The target is a putative Se/S carrier protein-like domain-containing protein from Thermodesulfobacteriota.

Target sequence: MDRGFLVFENTSEVIQAEKLLAKAGWMVRVMGPPPEIQRGCDLVIEFPLIERLEIVRLLGASGLDPLEMVPVSGPLLQPVDIFQRVDYGAYLMVRAANMKICVEKATGIIVNISGGGCPDVPYLAAMLVGKKLREVPSPRDIGHTLCGYALQLAFEEITEQCSPS

Starting minibinder: QNEFEKLMKDPKFRYFYKLMKKILKKEGKKVSKKELEEAAIFFYDNFGYVDEKYTESLTKAFLNVKFKNR

The predicted pose of the binder on its target:
């Protein structure tokens, strides 16, 4: 099945587009851009090419026109995993884009939230640090900025890595 | 080096740097000054201080992984 990337100028557009597409029922993924893509930001949306006309129409209706659409082709245009996962013994760290979340494995307690260039970090940390992963509201629901969305991605991944309950 | 000197003007970075030195000394781990500076910059970039309750234990865990063969 042929895939493509939606390229946007900034990460806020990626987040808005992904939310809009997910709400409309499309299965899309936020990925790191292949190095060969030199325009846009640190994130792209991977989507099924067969849906491109309807996706572009929906996004355009909301003022979210991508800079470009790039088909996935050949080995040089493969998406990169957006997560970095680091095992620190008693702690597990997951990073998505600039946002990082760290959890104590034995308890599921969030011990650190960080993100370079994110003004929301003090607020997100105040709401989440010291609490268990399974007991907090989703970072997406707490934050309304790029930081909250990027943290949501890391939060979902680290929750899966710390499964089961 | 220039990045390290710039970061040493930040009280939060100095706290992490001093904490790392204390932990490494207590555990008897010998690392060069350059290795410690690079580790401190890396830690600050990746964890930043958000909650004092967990900073010491997390810093220790990081150093144990970073310098496990020392």

None of these binders has been made or tested, so all structures and binding effects are predictions.

## Trial 1

If the binder carries Tyr54Ile + Ala61Tyr, does its predicted binding get stronger?

Result: No, it is predicted to weaken greatly. In the starting design, our incumbent, Tyr54 lies against target Ile109 and Val111, and Ala61 against target Tyr91, both from helix 4. The variant has no reliable placement. Crowding at position 61 is plausible, but either change could be responsible.

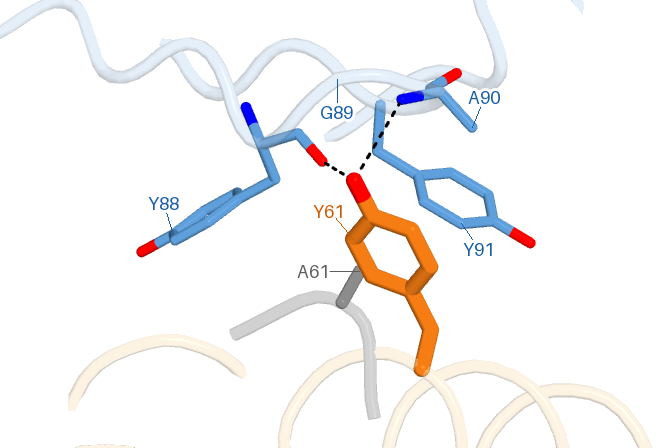
Ala61Tyr, with the old side chain gray and the new one orange, near target Tyr88 and Tyr91 in blue. Throughout, dashed lines are the polar contacts of just the one model drawn; the discussion ignores those that don't recur across predictions.

## Trial 2

How does Phe47Tyr + Ser57Glu fare against the incumbent?

Result: It is predicted to fare worse. Binder Phe47, on helix 3, nestles among target Tyr88, Met93, Cys102 and Asn112, while Ser57 hydrogen-bonds to target Tyr91. The new contacts are uncertain, but a hydroxyl may suit that largely nonpolar patch poorly, and glutamate may be too long to replace serine.

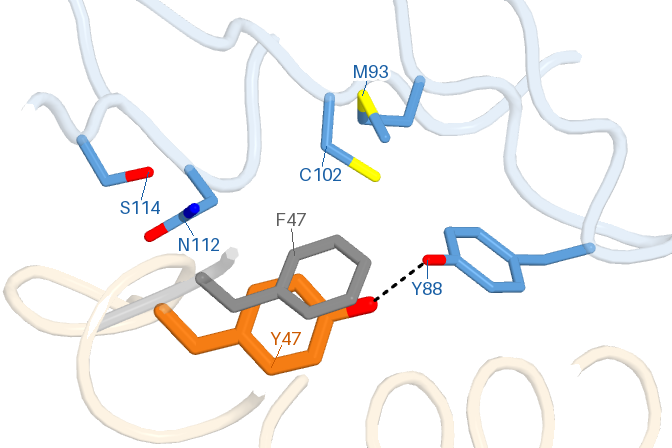
Phe47Tyr among target Tyr88, Met93, Cys102 and Asn112.

## Trial 3

Does Phe47Tyr + Tyr54Lys hold onto the target as well as the incumbent?

Result: No, it is expected to hold on less well, and no clear binding mode emerges. Besides repeating the hydroxyl at binder position 47, it puts a charge where a ring meets target Ile109 and Val111. Both changes could disturb hydrophobic packing.

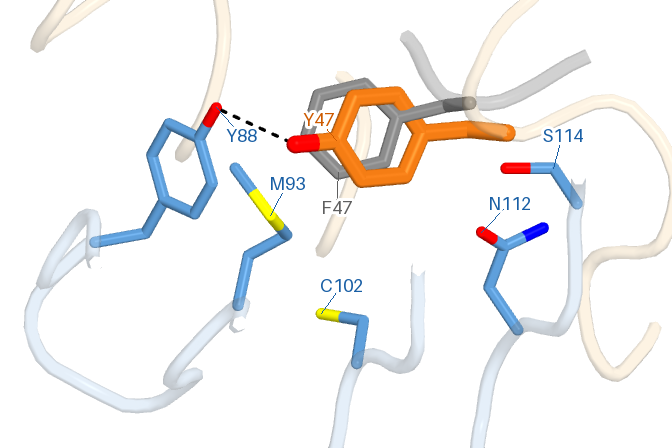
Phe47Tyr beside target Tyr88, Met93 and Cys102.

## Trial 4

What is the verdict on Ala61Leu?

Result: Unfavourable; predicted binding drops steeply, and the binder's placement becomes uncertain. Alanine's methyl group rests against target Tyr91. Since leucine fails alone and tyrosine fails in a pair, there is probably little room here.

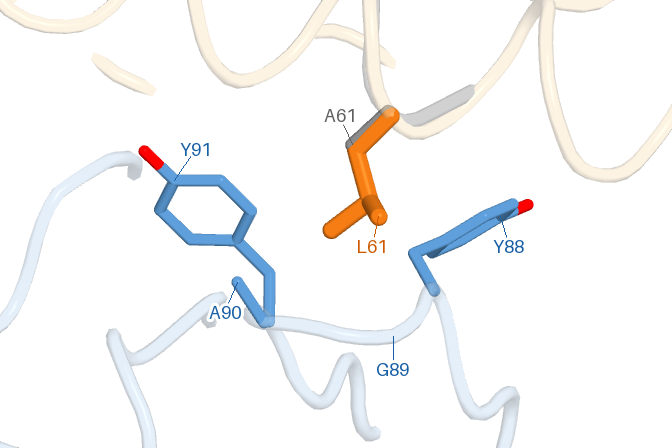
Ala61Leu, overlaid on the earlier pose, near target Tyr88 and Tyr91.

## Trial 5

Does Leu58Phe + Val65Ile strengthen predicted binding?

Result: No, modelled binding weakens instead. On helix 4, Leu58 touches target Tyr91 and Cys102, and Val65 touches target Tyr88. Both replacements are hydrophobic but larger, which suggests crowding, though there is no dependable pose to confirm it.

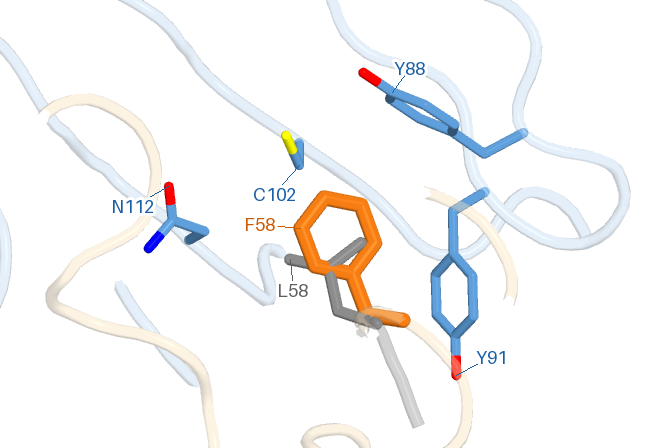
Leu58Phe near target Tyr91 and Cys102.

## Trial 6

How does Leu58Tyr compare with the incumbent?

Result: It fares worse in the prediction, with no trustworthy pose. Like phenylalanine, tyrosine brings a rigid ring that may not fit where leucine meets target Tyr91 and Cys102.

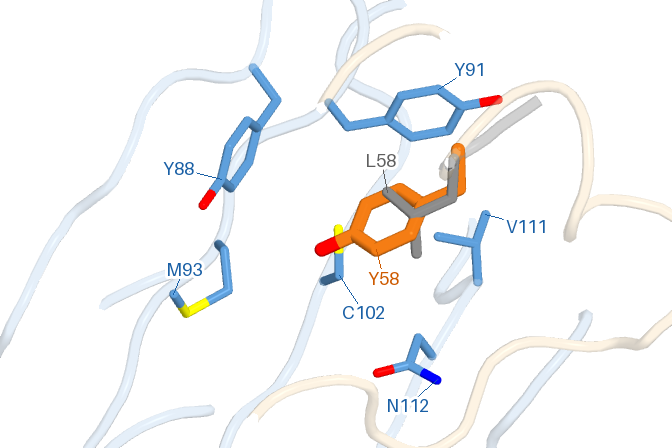
Leu58Tyr, overlaid on the earlier pose, near target Tyr91, Cys102 and Val111.

## Trial 7

Does Leu58Gly keep the binder's hold on the target?

Result: No, its predicted hold is far weaker, and its placement is unresolved. Glycine removes the side chain that meets target Tyr91 and Cys102, and may also loosen helix 4. Position 58 seems to need filling, but with a particular shape.

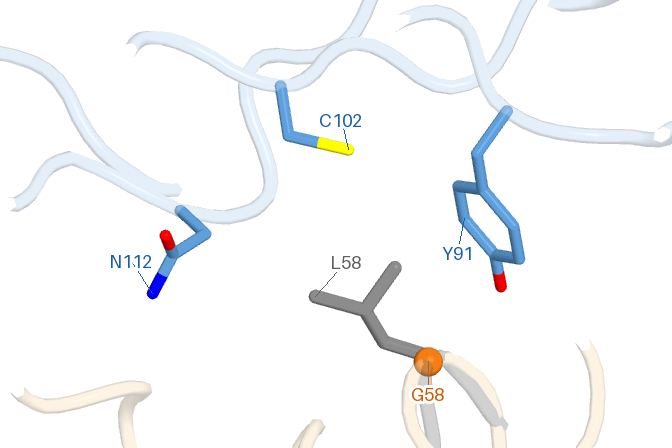
Leu58Gly, overlaid on the earlier pose, near target Tyr91, Cys102 and Asn112.

## Trial 8

What verdict does Tyr54Met earn?

Result: Unfavourable; computed binding falls sharply, leaving no convincing pose. Flexible methionine may cover target Ile109 and Val111 less well than tyrosine's flat ring. Hydrophobicity alone appears insufficient here.

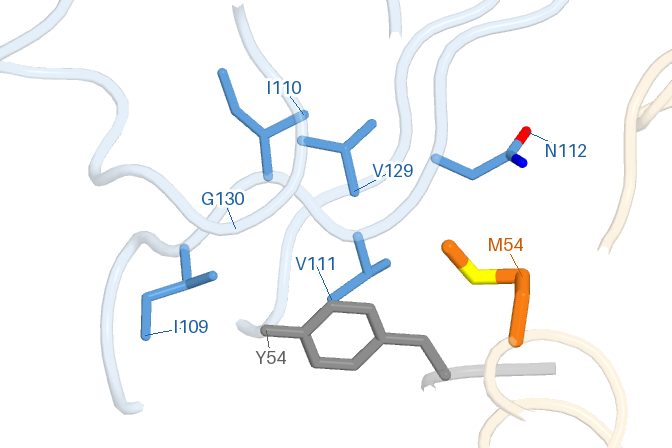
Tyr54Met near target Ile109, Val111 and Val129.

## Trial 9

If the binder carries Thr59Val, does predicted binding get stronger?

Result: Yes, it is predicted to get much stronger, and this variant becomes the incumbent. Neither residue at this helix 4 position makes lasting contact with the target. Elsewhere, binder Asn46 and Val50 gain backbone hydrogen bonds to target Asn112, and binder Ala61 reaches target Tyr88. Swapping a hydroxyl for a methyl may improve the binder's internal packing and so the seating of its interface.

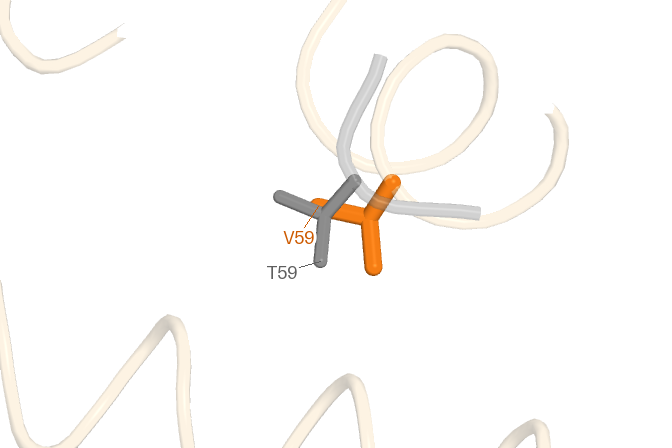
Thr59Val, with no target residue close enough to draw.

## Trial 10

How does Asn46Met + Val50Pro fare against the new incumbent?

Result: It is predicted to fare better, and both changes are kept. On helix 3, Met46 trades asparagine's contacts with target Lys100 and Asn112 for packing against target Met93, retaining the backbone hydrogen bond to target Ser114. In the following loop, Pro50 rests on target Asn112 in place of valine's backbone bond.

Binder Asp45 and Phe47 gain backbone bonds to target Lys100 and Asn112 respectively, and binder Tyr54 reaches target Val129. Binder Tyr49 lets go of target Asn112, Val121 and Pro122. Proline may reshape the loop, but neither change can be credited alone.

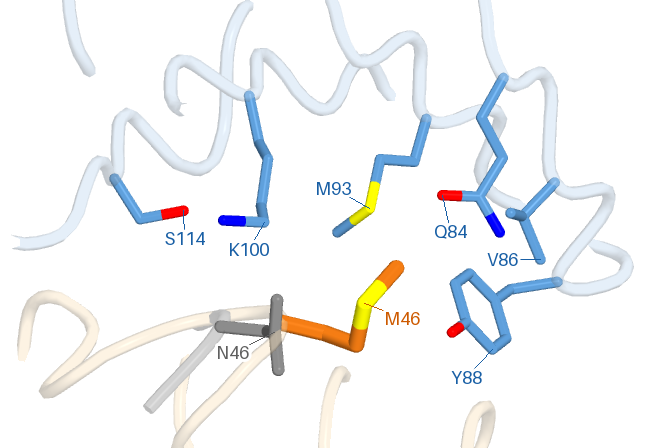
Asn46Met near target Met93, Lys100 and Ser114.

## Trial 11

Does Ser57Val + Leu58Ile still hold on as well as before?

Result: No, it is expected to hold on far less well, and cannot be placed reliably. Valine lacks serine's hydroxyl for bonding to target Tyr91, and isoleucine alters the shape presented to target Tyr91 and Val111. Adjacent beta-branched residues may also destabilize helix 4.

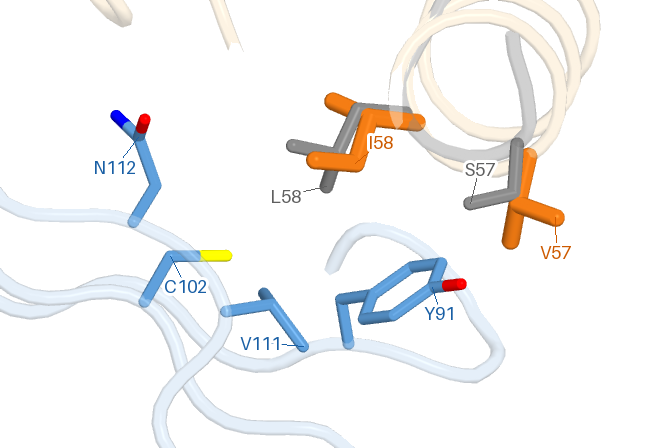
Ser57Val + Leu58Ile, overlaid on the earlier pose, near target Tyr91 and Val111.

## Trial 12

What is the verdict on Met46Phe?

Result: Unfavourable; predicted binding goes down. Phe46 keeps both the contact with target Met93 and the backbone bond to target Ser114, but binder Phe47 loses touch with Met93. The new ring may displace its neighbour.

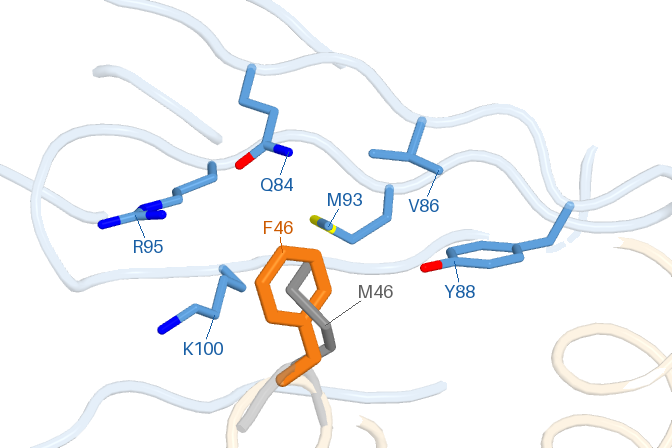
Met46Phe near target Val86, Met93 and Lys100.

## Trial 13

Does Met46Asn + Tyr49Phe make predicted binding stronger?

Result: No, modelled binding stays about the same, and the incumbent remains. Asn46 preserves methionine's contacts with target Met93 and Ser114, while binder Ser57 gains packing against target Tyr91. Neither ring at loop position 49 engages the target consistently. Methionine therefore looks dispensable, at least in this pairing.

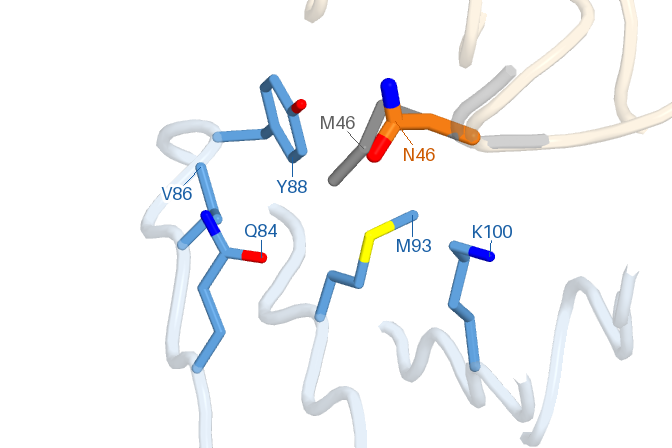
Met46Asn near target Tyr88, Met93 and Lys100.

## Trial 14

How does Tyr15Leu + Met46Asn compare with the incumbent?

Result: It is predicted to fare worse. Here Asn46 shifts from target Met93 to Lys100, keeping its backbone bond to target Ser114. Position 15, on helix 2, has no persistent target contact before or after. Since asparagine is tolerated in trial 13, losing Tyr15 may disturb the binder's fold, though that change is not isolated.

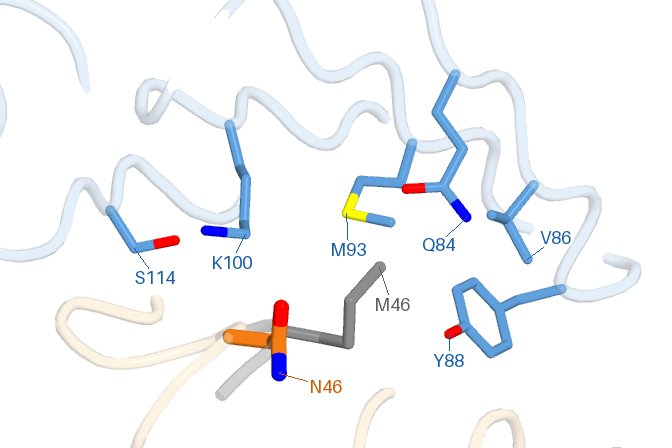
Met46Asn beside target Met93, Lys100 and Ser114.

## Trial 15

Does Met46Val + Tyr54Trp hold on as well as the incumbent?

Result: No, its computed hold is much weaker. Val46 keeps the backbone bond to target Ser114, but both it and binder Phe47 lose target Met93. Trp54 retains target Val111 and Gly130 while exchanging Val129 for Tyr91 and Ile109. Binder Ser57 gains packing against target Tyr91, and binder Pro50 leaves target Asn112. Lost packing around helix 3 and the loop may outweigh the gains along helix 4.

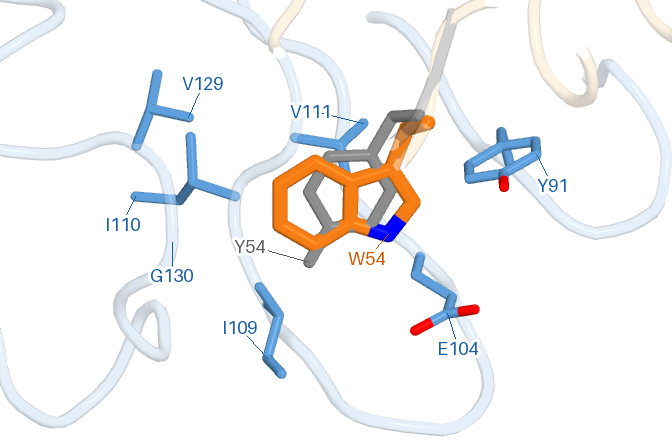
Tyr54Trp, with the old binder overlaid on the new pose, near target Tyr91, Ile109, Val111 and Gly130.

## Trial 16

What verdict does Asn2Ser + Phe42Glu earn?

Result: Favourable; predicted binding goes up, and both changes are kept. Neither position 2, in the opening loop, nor position 42, on helix 3, touches the target steadily in either design. Binder Leu58 gains contact with target Asn112, but the contacts do not reveal how these changes help.

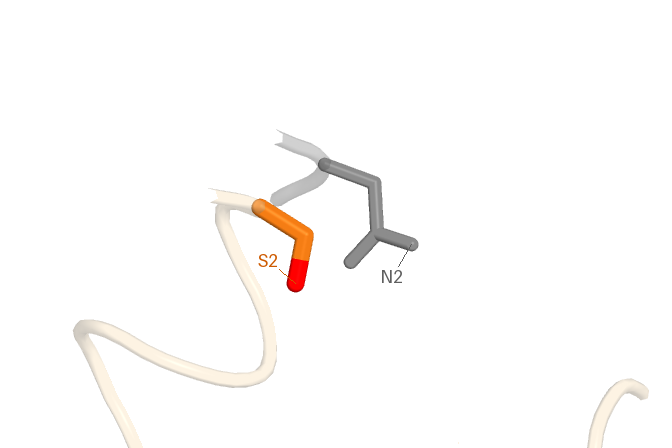
Asn2Ser, with no target residue near enough to show.

## The final design

The best design carries Asn2Ser + Phe42Glu + Asn46Met + Val50Pro + Thr59Val. It is predicted to bind far better than the start, with a confidently modelled interface.

Final sequence: QSEFEKLMKDPKFRYFYKLMKKILKKEGKKVSKKELEEAAIEFYDMFGYPDEKYTESLVKAFLNVKFKNR

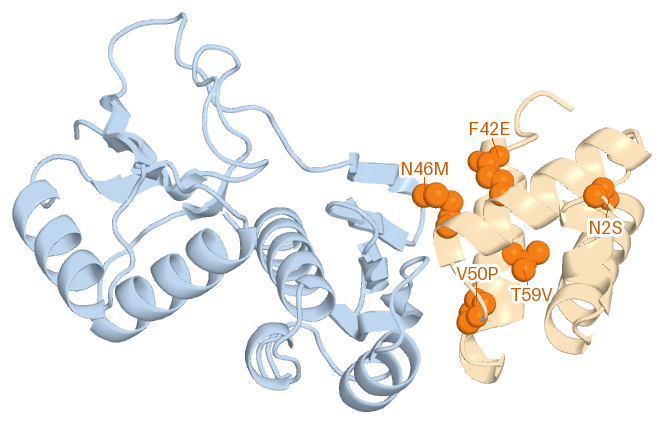
The final complex, with the target pale blue, the binder pale orange and side chains that differ from the start as orange spheres.

## What does this target want from a binder?

The predictions favour closely fitted, mostly hydrophobic side chains against the target's strands. On helix 3, binder Phe47 covers target Tyr88, Met93, Cys102 and Asn112, while binder residues 45, 46 and 47 make backbone hydrogen bonds to target Lys100, Ser114 and Asn112 respectively. Position 46 accepts methionine or, in one pairing, asparagine, and nearby Pro50 rests on target Asn112.

Along helix 4, they favour Tyr54 against target Val111, Val129 and Gly130, with a hydrogen-bonding Ser57, an aliphatic Leu58 and a small Ala61 around target Tyr91. Binder Phe62 and Val65 cover target Tyr88. Away from the interface, valine at 59 brings a large predicted gain by itself, and Ser2 and Glu42 help as a pair.

The changes to avoid on predicted grounds are phenylalanine at binder position 46, methionine at 54, tyrosine or glycine at 58, and leucine at 61. Tyrosine at 47 and the other replacements tried at 54, 57, 58, 61 and 65 also look unpromising, though they appear only in pairs.